# Designing an antibody Fv against an RNA-binding S4 domain

The target, an RNA-binding S4 domain-containing protein or one domain of it: MPETKKIKINTEYIKLDQLLKFAGLTMTGGEAKTAVASGSVMVNGAPCLLRGKKIRAGDTVSYNGVVIEVISQ

The starting antibody Fv: VH: EVQLVESGGGLVQPGGSLRLSCAASGFNFNNYVIDWVRQAPGKGLEWVADVFTNPFFKIYNQRFKGRFTLSVDRSKNTLYLQMNSLRAEDTAVYYCARENDFHWAFDYWGQGTLVTVSS VL: DIQMTQSPSSLSASVGDRVTITCKASQDVDDELAWYQQKPGKAPKLLIYSASNLQTGVPSRFSGSGSGTDFTLTISSLQPEDFATYYCQQYYPYPYTFGQGTKVEIK

The two are predicted to dock like this:
């Protein structure tokens, strides 16, 4: 069973590497950057290699068995 | 203080091999991405590769067609660049540089080590 | 690969002049652009990160602006120690790429 988290953002967007760290899926920025670069992170069901990808409310991000649903404040 | 010191440059024949070292001190080597960047004499800068050690991950500029490989010795806080099948166009000063862990620009650079590929 | 094109390739200016260097990316790099200064025989030095943020210890006469594909480095009042070559660099997607450089010479 995949673990699911809802993460609220109070800005228009958050960059993908920052989201992974903010949500606690990685401990450091370097860990987040390399996770994305390795193809281990999915955005809306597709692999994303772009560390600076803007993630907005309504987007879904998954990594390491965890699914993040990004929602607005 | 943050320091990066490159070594291992020198003169090598075309087709030869050379291993460069980047010794890091003054920061936790495992928390930062380190890059190799080169500069041919009188020319601009070219990104070669980066490495992260926790977990181990590396990415290469495809222009080198697999001729260069990265490795690390964590006990010495040292990154290595193994260069094989060297060509005259690989003649350059090779720098290692640290990425800032928040914004990813290269905030600290070593002094560089010169590689000359000539017959 | 994203090509970074700097203009001009070189310029001559007097102490006190306002100097503007531009950098154009072949594709959108958002704000993930840095500017470096390099003096002869030395490693590059970071001036600006994230298009517009001044690196610690860099004089406030340096500033950066732009996003997307068009970026500018400005030196508001050129000083003798500013004679150097300046490079822009995108770090948005791999591979990271640099502009060809702009050499600033004293007149």
């Amino acid at each position: 069973m995949p673990e699911t988290k809802k993460i609220k953002i109070n800005t228009e967007y958050i960059k993908l590497d920052q989201l992974l760290k903010f949500a606690g899926l990685t401990m450091t920025g370097g860990e987040a950057k390399t996770a994305v670069a390795s193809g281990s992170v999915m955005v809306n069901g597709a692999p994303c290699l772009l560390r600076g990808k803007k993630i907005r409310a309504g987007d879904t991000v998954s990594y390491n068995g965890v699914v993040i649903e990004v929602i607005s404040q | 203080e943050v320091q990066l010191v490159e070594s291992g440059g020198g003169l090598v024949q075309p087709g030869g091999s050379l291993r460069l070292s980047c010794a890091a001190s003054g920061f936790n080597f495992n928390n930062y991405v380190i890059d190799w960047v080169r500069q041919a004499p009188g020319k601009g800068l070219e990104w070669v590769a980066d490495v992260f050690t926790n977990p181990f991950f590396k990415i290469y500029n495809q222009r080198f067609k697999g001729r260069f490989t990265l490795s690390v010795d964590r006990s010495k806080n040292t990154l290595y660049l193994q260069m094989n099948s060297l060509r005259a166009e690989d003649t350059a000063v090779y720098y290692c540089a640290r990425e800032n862990d928040f914004h990813w620009a290269f905030d600290y650079w070593g002094q560089g080590t010169l590689v000359t590929v000539s017959s | 690969d994203i090509q970074m094109t700097q203009s001009p390739s070189s310029l001559s200016a007097s102490v006190g002049d306002r100097v503007t260097i531009t950098c154009k990316a072949s594709q959108d790099v958002d704000d993930e652009l840095a500017w470096y200064q390099q003096k002869p025989g030395k490693a590059p030095k970071l001036l600006i990160y994230s298009a517009s943020n001044l690196q610690t210890g860099v004089p406030s006469r340096f500033s950066g602006s732009g996003s997307g594909t068009d970026f500018t480095l400005t030196i508001s009042s050129l000083q003798p120690e500013d004679f150097a070559t300046y490079y822009c660099q995108q770090y948005y997607p791999y591979p990271y790429t640099f502009g060809q450089g702009t050499k600033v010479e004293i007149k």

Binder residues are marked HC (heavy chain) or LC (light chain) and numbered sequentially along each chain. Unmarked residues belong to the target. Every structure and outcome here is a computer prediction, with no laboratory measurement behind it.

The site is rich in positive charge. Its helices supply Asp17, Gln18, Lys21 and a stretch from Gly29 to Ser38 that includes Lys33, while its loops supply Lys15, Thr28 and Leu50 through Lys54. At the start, the heavy chain mainly faces the helices and the light chain the loops. Each round modifies the current lead, the best design so far, and is compared with it.

## Around Lys54, Arg51 and Lys33

Round 1 changes LC Asp30 to Trp and LC Tyr91 to Asp, and the pair comes out behind in the prediction. In CDR-L1, LC Trp30 gives up a salt bridge with Lys54 to lie against that residue and Leu50. In CDR-L3, LC Asp91 keeps the backbone hydrogen bond to Arg51 and adds a salt bridge. Either replacement could be responsible, and neither is kept.

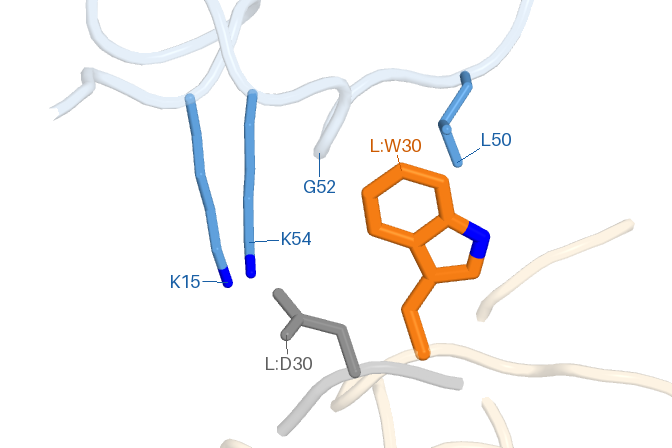
LC Asp30 to Trp near Leu50 and Lys54, with the old side chain in gray, the new one in orange and target residues in blue. The close-ups each come from a single predicted structure, whose polar contacts are dashed; a bond that most other predictions lack is treated as absent in the text.

Round 2 combines HC Glu99 to Ser, HC Trp104 to Phe and LC Tyr96 to Phe, which is predicted to be strongly deleterious. No reliable binding arrangement emerges. In the current lead, HC Glu99 pairs with Lys33, LC Tyr96 hydrogen-bonds to it, and HC Trp104 hydrogen-bonds to Asp17 while resting on Gly29, Gly30, Lys33 and Arg51. Removing these polar groups together may leave too little to orient the Fv.

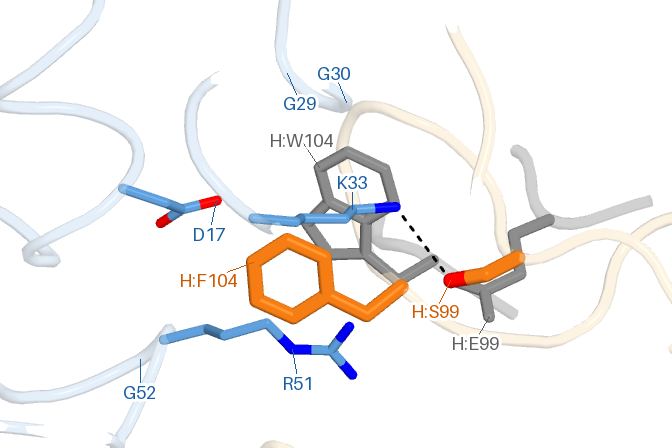
HC Trp104 to Phe and HC Glu99 to Ser, shown with Asp17, Lys33 and Arg51.

Round 3 takes HC Asp50 to Gly and is predicted to be neutral. This CDR-H2 position loses its salt bridge with Lys33, perhaps tolerably because HC Glu99 offers the lysine another acid. The current lead keeps its aspartate.

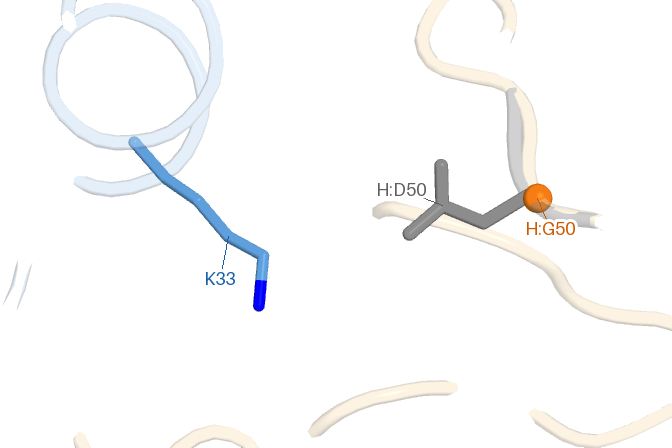
HC Asp50 to Gly beside Lys33.

In round 4, LC Tyr91 to Arg comes out ahead in the prediction and joins the current lead. The backbone hydrogen bond to Arg51 gives way to a close approach between positive charges. That would normally be repulsive, so the contacts do not explain the gain.

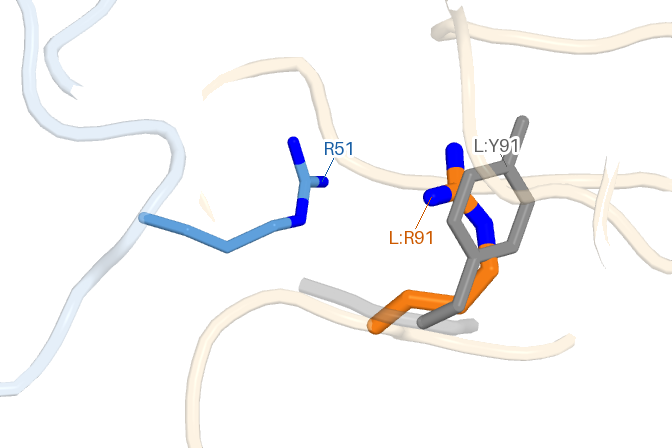
LC Tyr91 to Arg beside Arg51.

## The CDR-H1 and CDR-H3 edge

Round 5 pairs HC Asn31 to Ala with HC Phe102 to Trp, and the design falls far behind in the prediction. Where the asparagine has no stable contact, HC Ala31 meets Thr28 and forms a backbone hydrogen bond with Gly30. HC Trp102 retains the backbone hydrogen bond to Gln18 and spreads its larger ring over Gln18 and Lys21. These contacts look favorable and leave the loss unexplained.

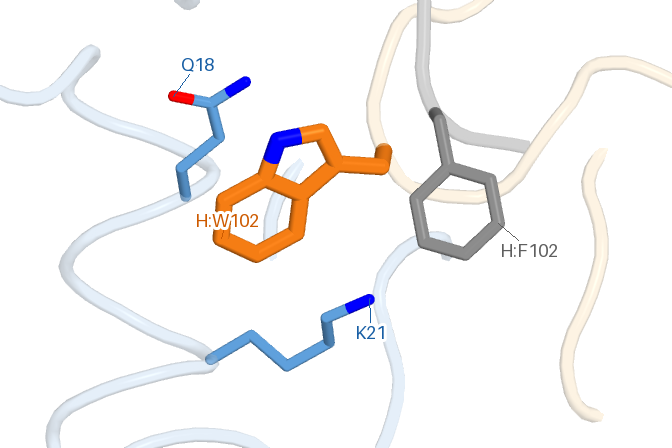
HC Phe102 to Trp near Gln18 and Lys21.

## Where CDR-L3 meets CDR-H3

Round 6 switches LC Arg91 to Asp, which is predicted to be deleterious. The aspartate restores the backbone hydrogen bond to Arg51 and forms a salt bridge with it, yet the arginine is preferred and stays. Charge pairing with the target does not account for this position.

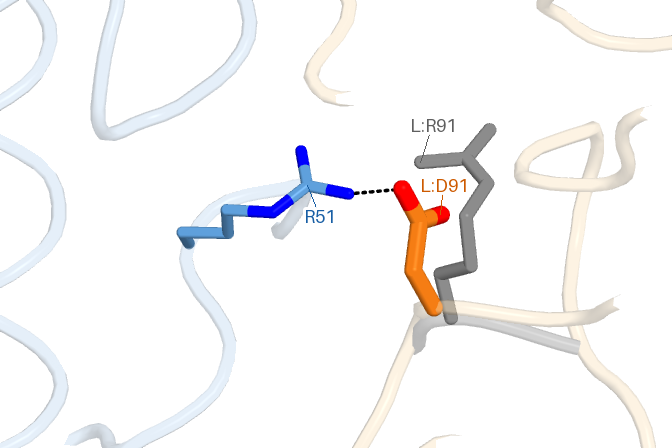
LC Arg91 to Asp beside Arg51.

In round 7, LC Tyr96 to Trp comes out behind in the prediction. The hydrogen bond to Lys33 becomes simple packing. With HC Trp104 also against that lysine, a second bulky indole may be a poor exchange for the tyrosine hydroxyl.

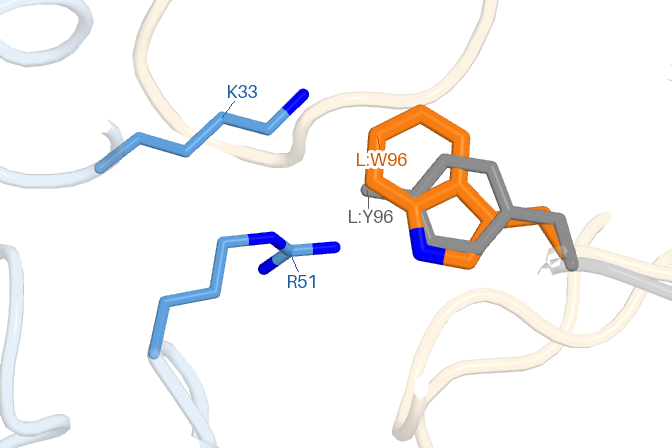
LC Tyr96 to Trp, shown with Lys33 and Arg51.

Round 8 combines HC Trp104 to Gly with LC Tyr96 to Trp. The pair is predicted to be beneficial, and both replacements enter the current lead. HC Gly104 gives up the hydrogen bond to Asp17 and only grazes Lys33 and Arg51, while LC Trp96 now lies against Arg51.

The surrounding charges rearrange. HC Asp50 and HC Glu99 leave Lys33 and pair with Arg51, which loses its salt bridge with LC Glu32. HC Val33 now touches Lys33, and HC Asn31 reaches Thr28. Since LC Trp96 alone is unfavorable, a plausible reading is that removing the heavy-chain indole makes room for this arrangement. The glycine is not tested by itself.

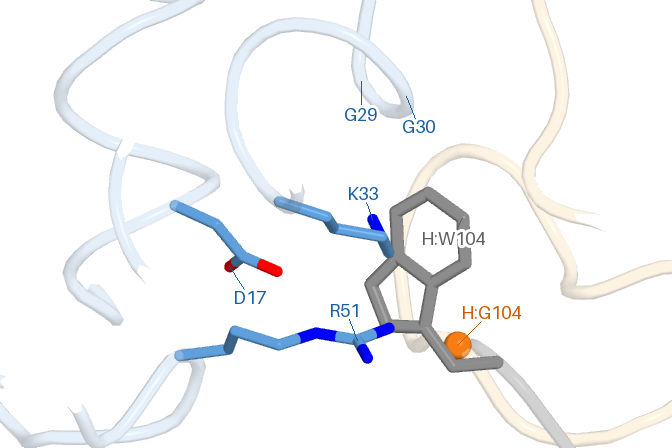
HC Trp104 to Gly, shown with Asp17, Gly29, Gly30, Lys33 and Arg51.

## The heavy chain on the helices

Round 9 changes HC Val33 to Asp, with a strongly deleterious predicted effect. The valine in CDR-H1 rests against Lys33, and the variant has no dependable docked position. An acid beside a lysine sounds attractive, but a charge in this snug spot may shed water without finding a well-placed partner.

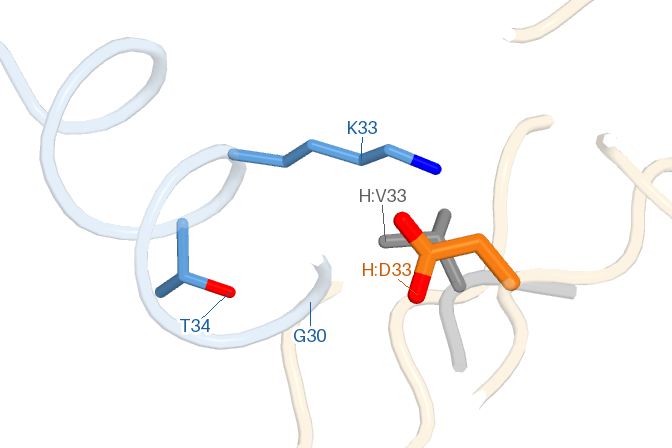
HC Val33 to Asp near Gly30, Lys33 and Thr34.

In round 10, HC Asp101 to Asn together with HC Phe102 to Val comes out far behind, and the prediction cannot place the Fv with confidence. In the current lead, HC Asp101 pairs with Lys21 and hydrogen-bonds to the Gly29 backbone, while HC Phe102 covers Gln18. Both also make backbone hydrogen bonds to Lys33. Losing the charge and the ring probably weakens this CDR-H3 anchor, though their shares cannot be separated.

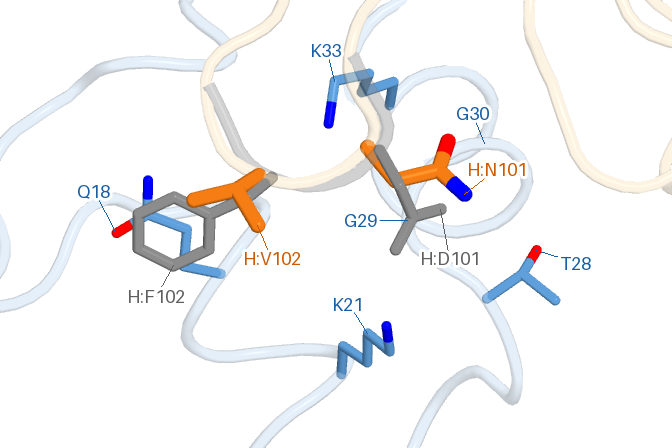
HC Asp101 to Asn and HC Phe102 to Val, overlaid on the current lead's pose near Gln18, Lys21, Gly29 and Lys33.

## The partners of Arg51 and the lysine rim

Round 11 makes LC Pro93 to Ala and LC Tyr94 to Leu, a pair predicted to be strongly deleterious. The resulting placement is too uncertain to read. LC Pro93 only brushes Leu50 but may hold CDR-L3 in shape, and LC Tyr94 hydrogen-bonds to Arg51, which a leucine side chain cannot do. Either loss could matter.

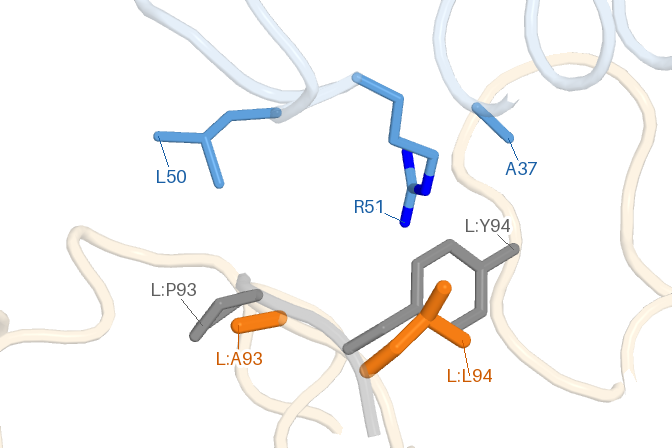
LC Tyr94 to Leu and LC Pro93 to Ala, shown with Ala37, Leu50 and Arg51.

Round 12 brings together HC Asp50 to Asn, HC Phe102 to Trp and LC Asp30 to Gln, and lands behind in the prediction. The new amides lose the salt bridges with Arg51 and Lys54, respectively. HC Trp102 reaches Lys21 but drops the backbone hydrogen bond to Lys33, and the CDR-H2 rings shift along the helix. Neutralizing acids against so basic a surface is a likely cost, although no replacement is isolated.

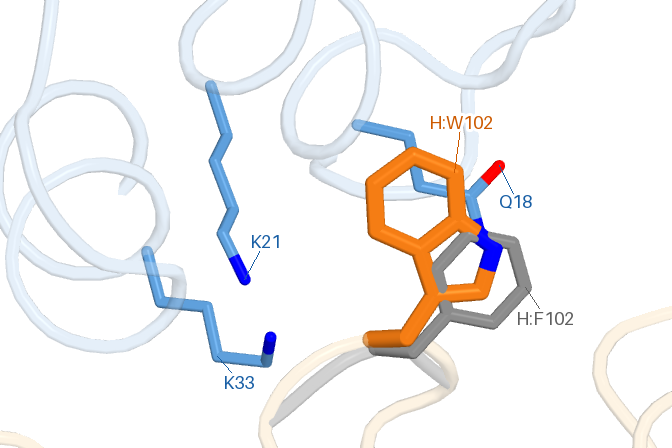
HC Phe102 to Trp near Gln18, Lys21 and Lys33.

In round 13, HC Glu99 to Gln with LC Asp30 to Glu is predicted to be highly deleterious, and no convincing complex forms. The first replacement removes a charge that pairs with Arg51. The second keeps the charge facing Lys54 but lengthens the side chain. The lost charge is the more obvious suspect, but altered reach could also contribute.

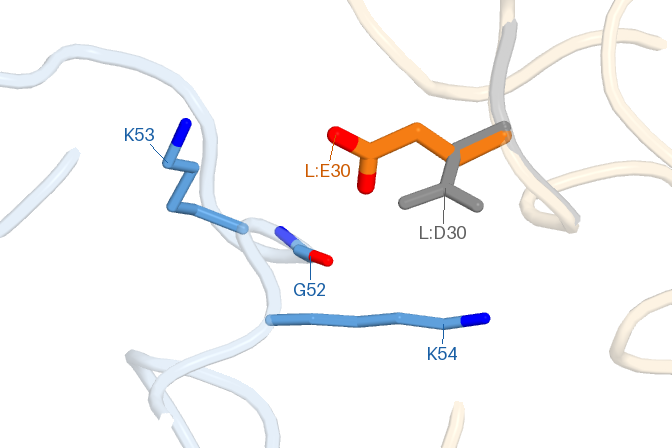
LC Asp30 to Glu, overlaid on the current lead's pose near Gly52, Lys53 and Lys54.

Round 14 changes HC Asp50 to Glu, LC Glu32 to Gln and LC Ser50 to Gly, and the prediction puts it far behind. HC Glu50 remains acidic yet scarcely reaches Arg51, suggesting that geometry matters as well as charge. Lys15 loses both its salt bridge with LC Glu32 and its hydrogen bond with LC Ser50 in CDR-L2. The setback may reflect any or all of these losses.

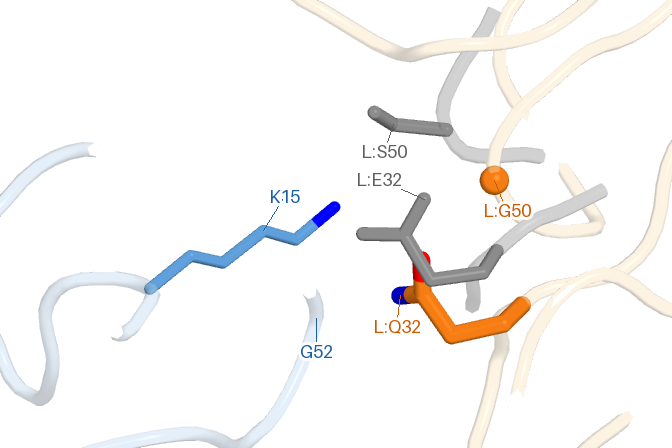
LC Glu32 to Gln and LC Ser50 to Gly beside Lys15 and Gly52.

## Packing along the helices

Round 15 combines HC Asn31 to Ala, HC Thr53 to Ser and HC Phe102 to Trp. This set comes out ahead in the prediction and becomes the current lead. HC Ala31 keeps the contact with Thr28 and adds a backbone hydrogen bond with Gly30, and HC Val33 moves from Lys33 to Gly30. HC Trp102 covers Gln18 and Lys21, keeping the backbone hydrogen bond to Lys33 but losing the one to Gln18. HC position 53 has no stable target contact before or after.

The same alanine and tryptophan fare badly in round 5. The interface rearranged in round 8 may accommodate them better, or HC Ser53 may help indirectly.

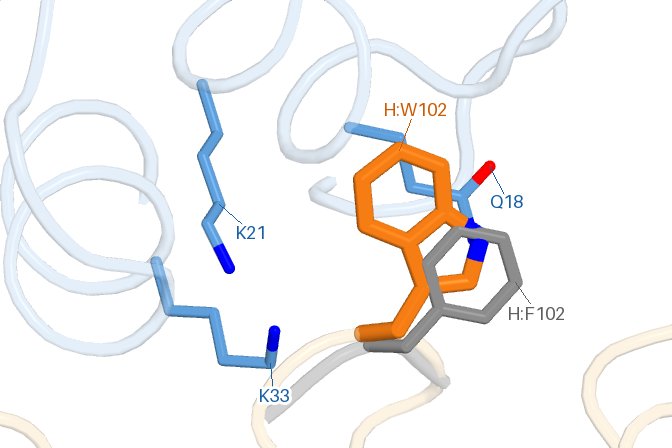
HC Phe102 to Trp, shown with Gln18, Lys21 and Lys33.

Round 16 pairs HC Phe57 to Met with LC Glu32 to Ala and is predicted to be strongly deleterious. The methionine meets the same Thr34, Ala37 and Ser38 as the ring, though its flexible chain may fit less firmly. LC Ala32 loses the salt bridge with Lys15 and the packing against Gly52. That is the more visible loss, but the two effects cannot be separated.

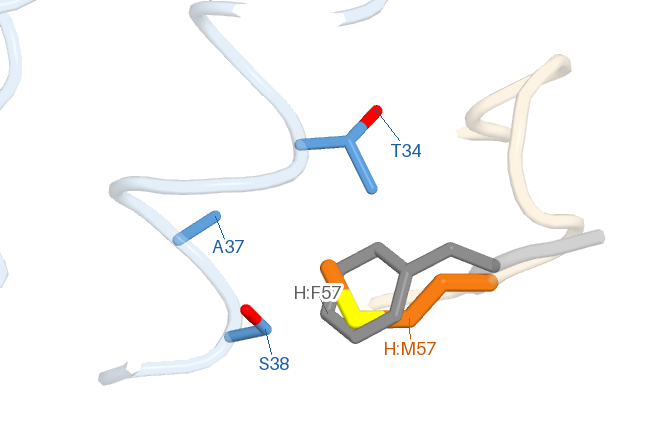
HC Phe57 to Met against Thr34, Ala37 and Ser38.

## What this target wants from a binder

The best design overall is the one from round 15, which comes out far ahead of the start in the prediction and has a confidently modelled interface. It carries HC Ala31, HC Ser53, HC Trp102, HC Gly104, LC Arg91 and LC Trp96.

Its sequence: VH: EVQLVESGGGLVQPGGSLRLSCAASGFNFNAYVIDWVRQAPGKGLEWVADVFSNPFFKIYNQRFKGRFTLSVDRSKNTLYLQMNSLRAEDTAVYYCARENDWHGAFDYWGQGTLVTVSS VL: DIQMTQSPSSLSASVGDRVTITCKASQDVDDELAWYQQKPGKAPKLLIYSASNLQTGVPSRFSGSGSGTDFTLTISSLQPEDFATYYCQQRYPYPWTFGQGTKVEIK

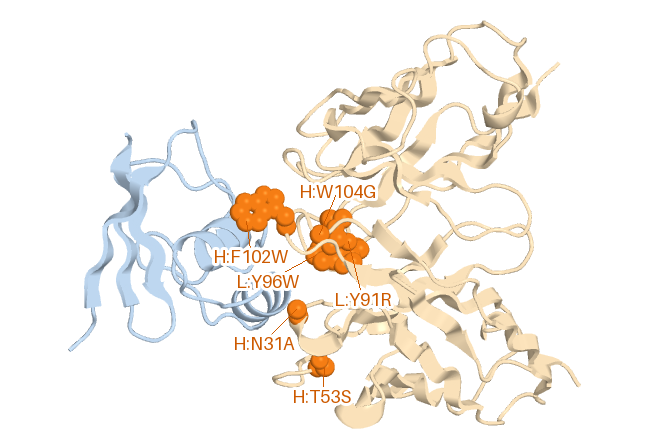
The final complex, with the target in pale blue, the binder in pale orange and side chains that differ from the start as orange spheres.

The predictions favor well-placed acids facing the target's basic residues: HC Asp50 and HC Glu99 at Arg51, HC Asp101 at Lys21, and LC Asp30, LC Asp31 and LC Glu32 along Lys54 and Lys15. Most of this evidence comes from combined replacements, so it supports the network more firmly than any one member.

The favored design also uses aromatic rings for packing. HC Phe52 and HC Phe57 lie along the helix around Thr34, HC Trp102 covers Gln18 and Lys21, and LC Tyr92 rests on Leu50 and Gly52. LC Tyr94 and LC Trp96 meet Arg51, with the tryptophan favored only alongside the tiny HC Gly104. Near Gly30, small nonpolar side chains serve at HC positions 31 and 33.

The predictions argue against stripping several polar contacts at once, or assuming that a longer acid can stand in for a shorter one. They also warn against adding an acid wherever a positive charge is near, since valine is preferred to aspartate at HC position 33, and arginine to aspartate at LC position 91.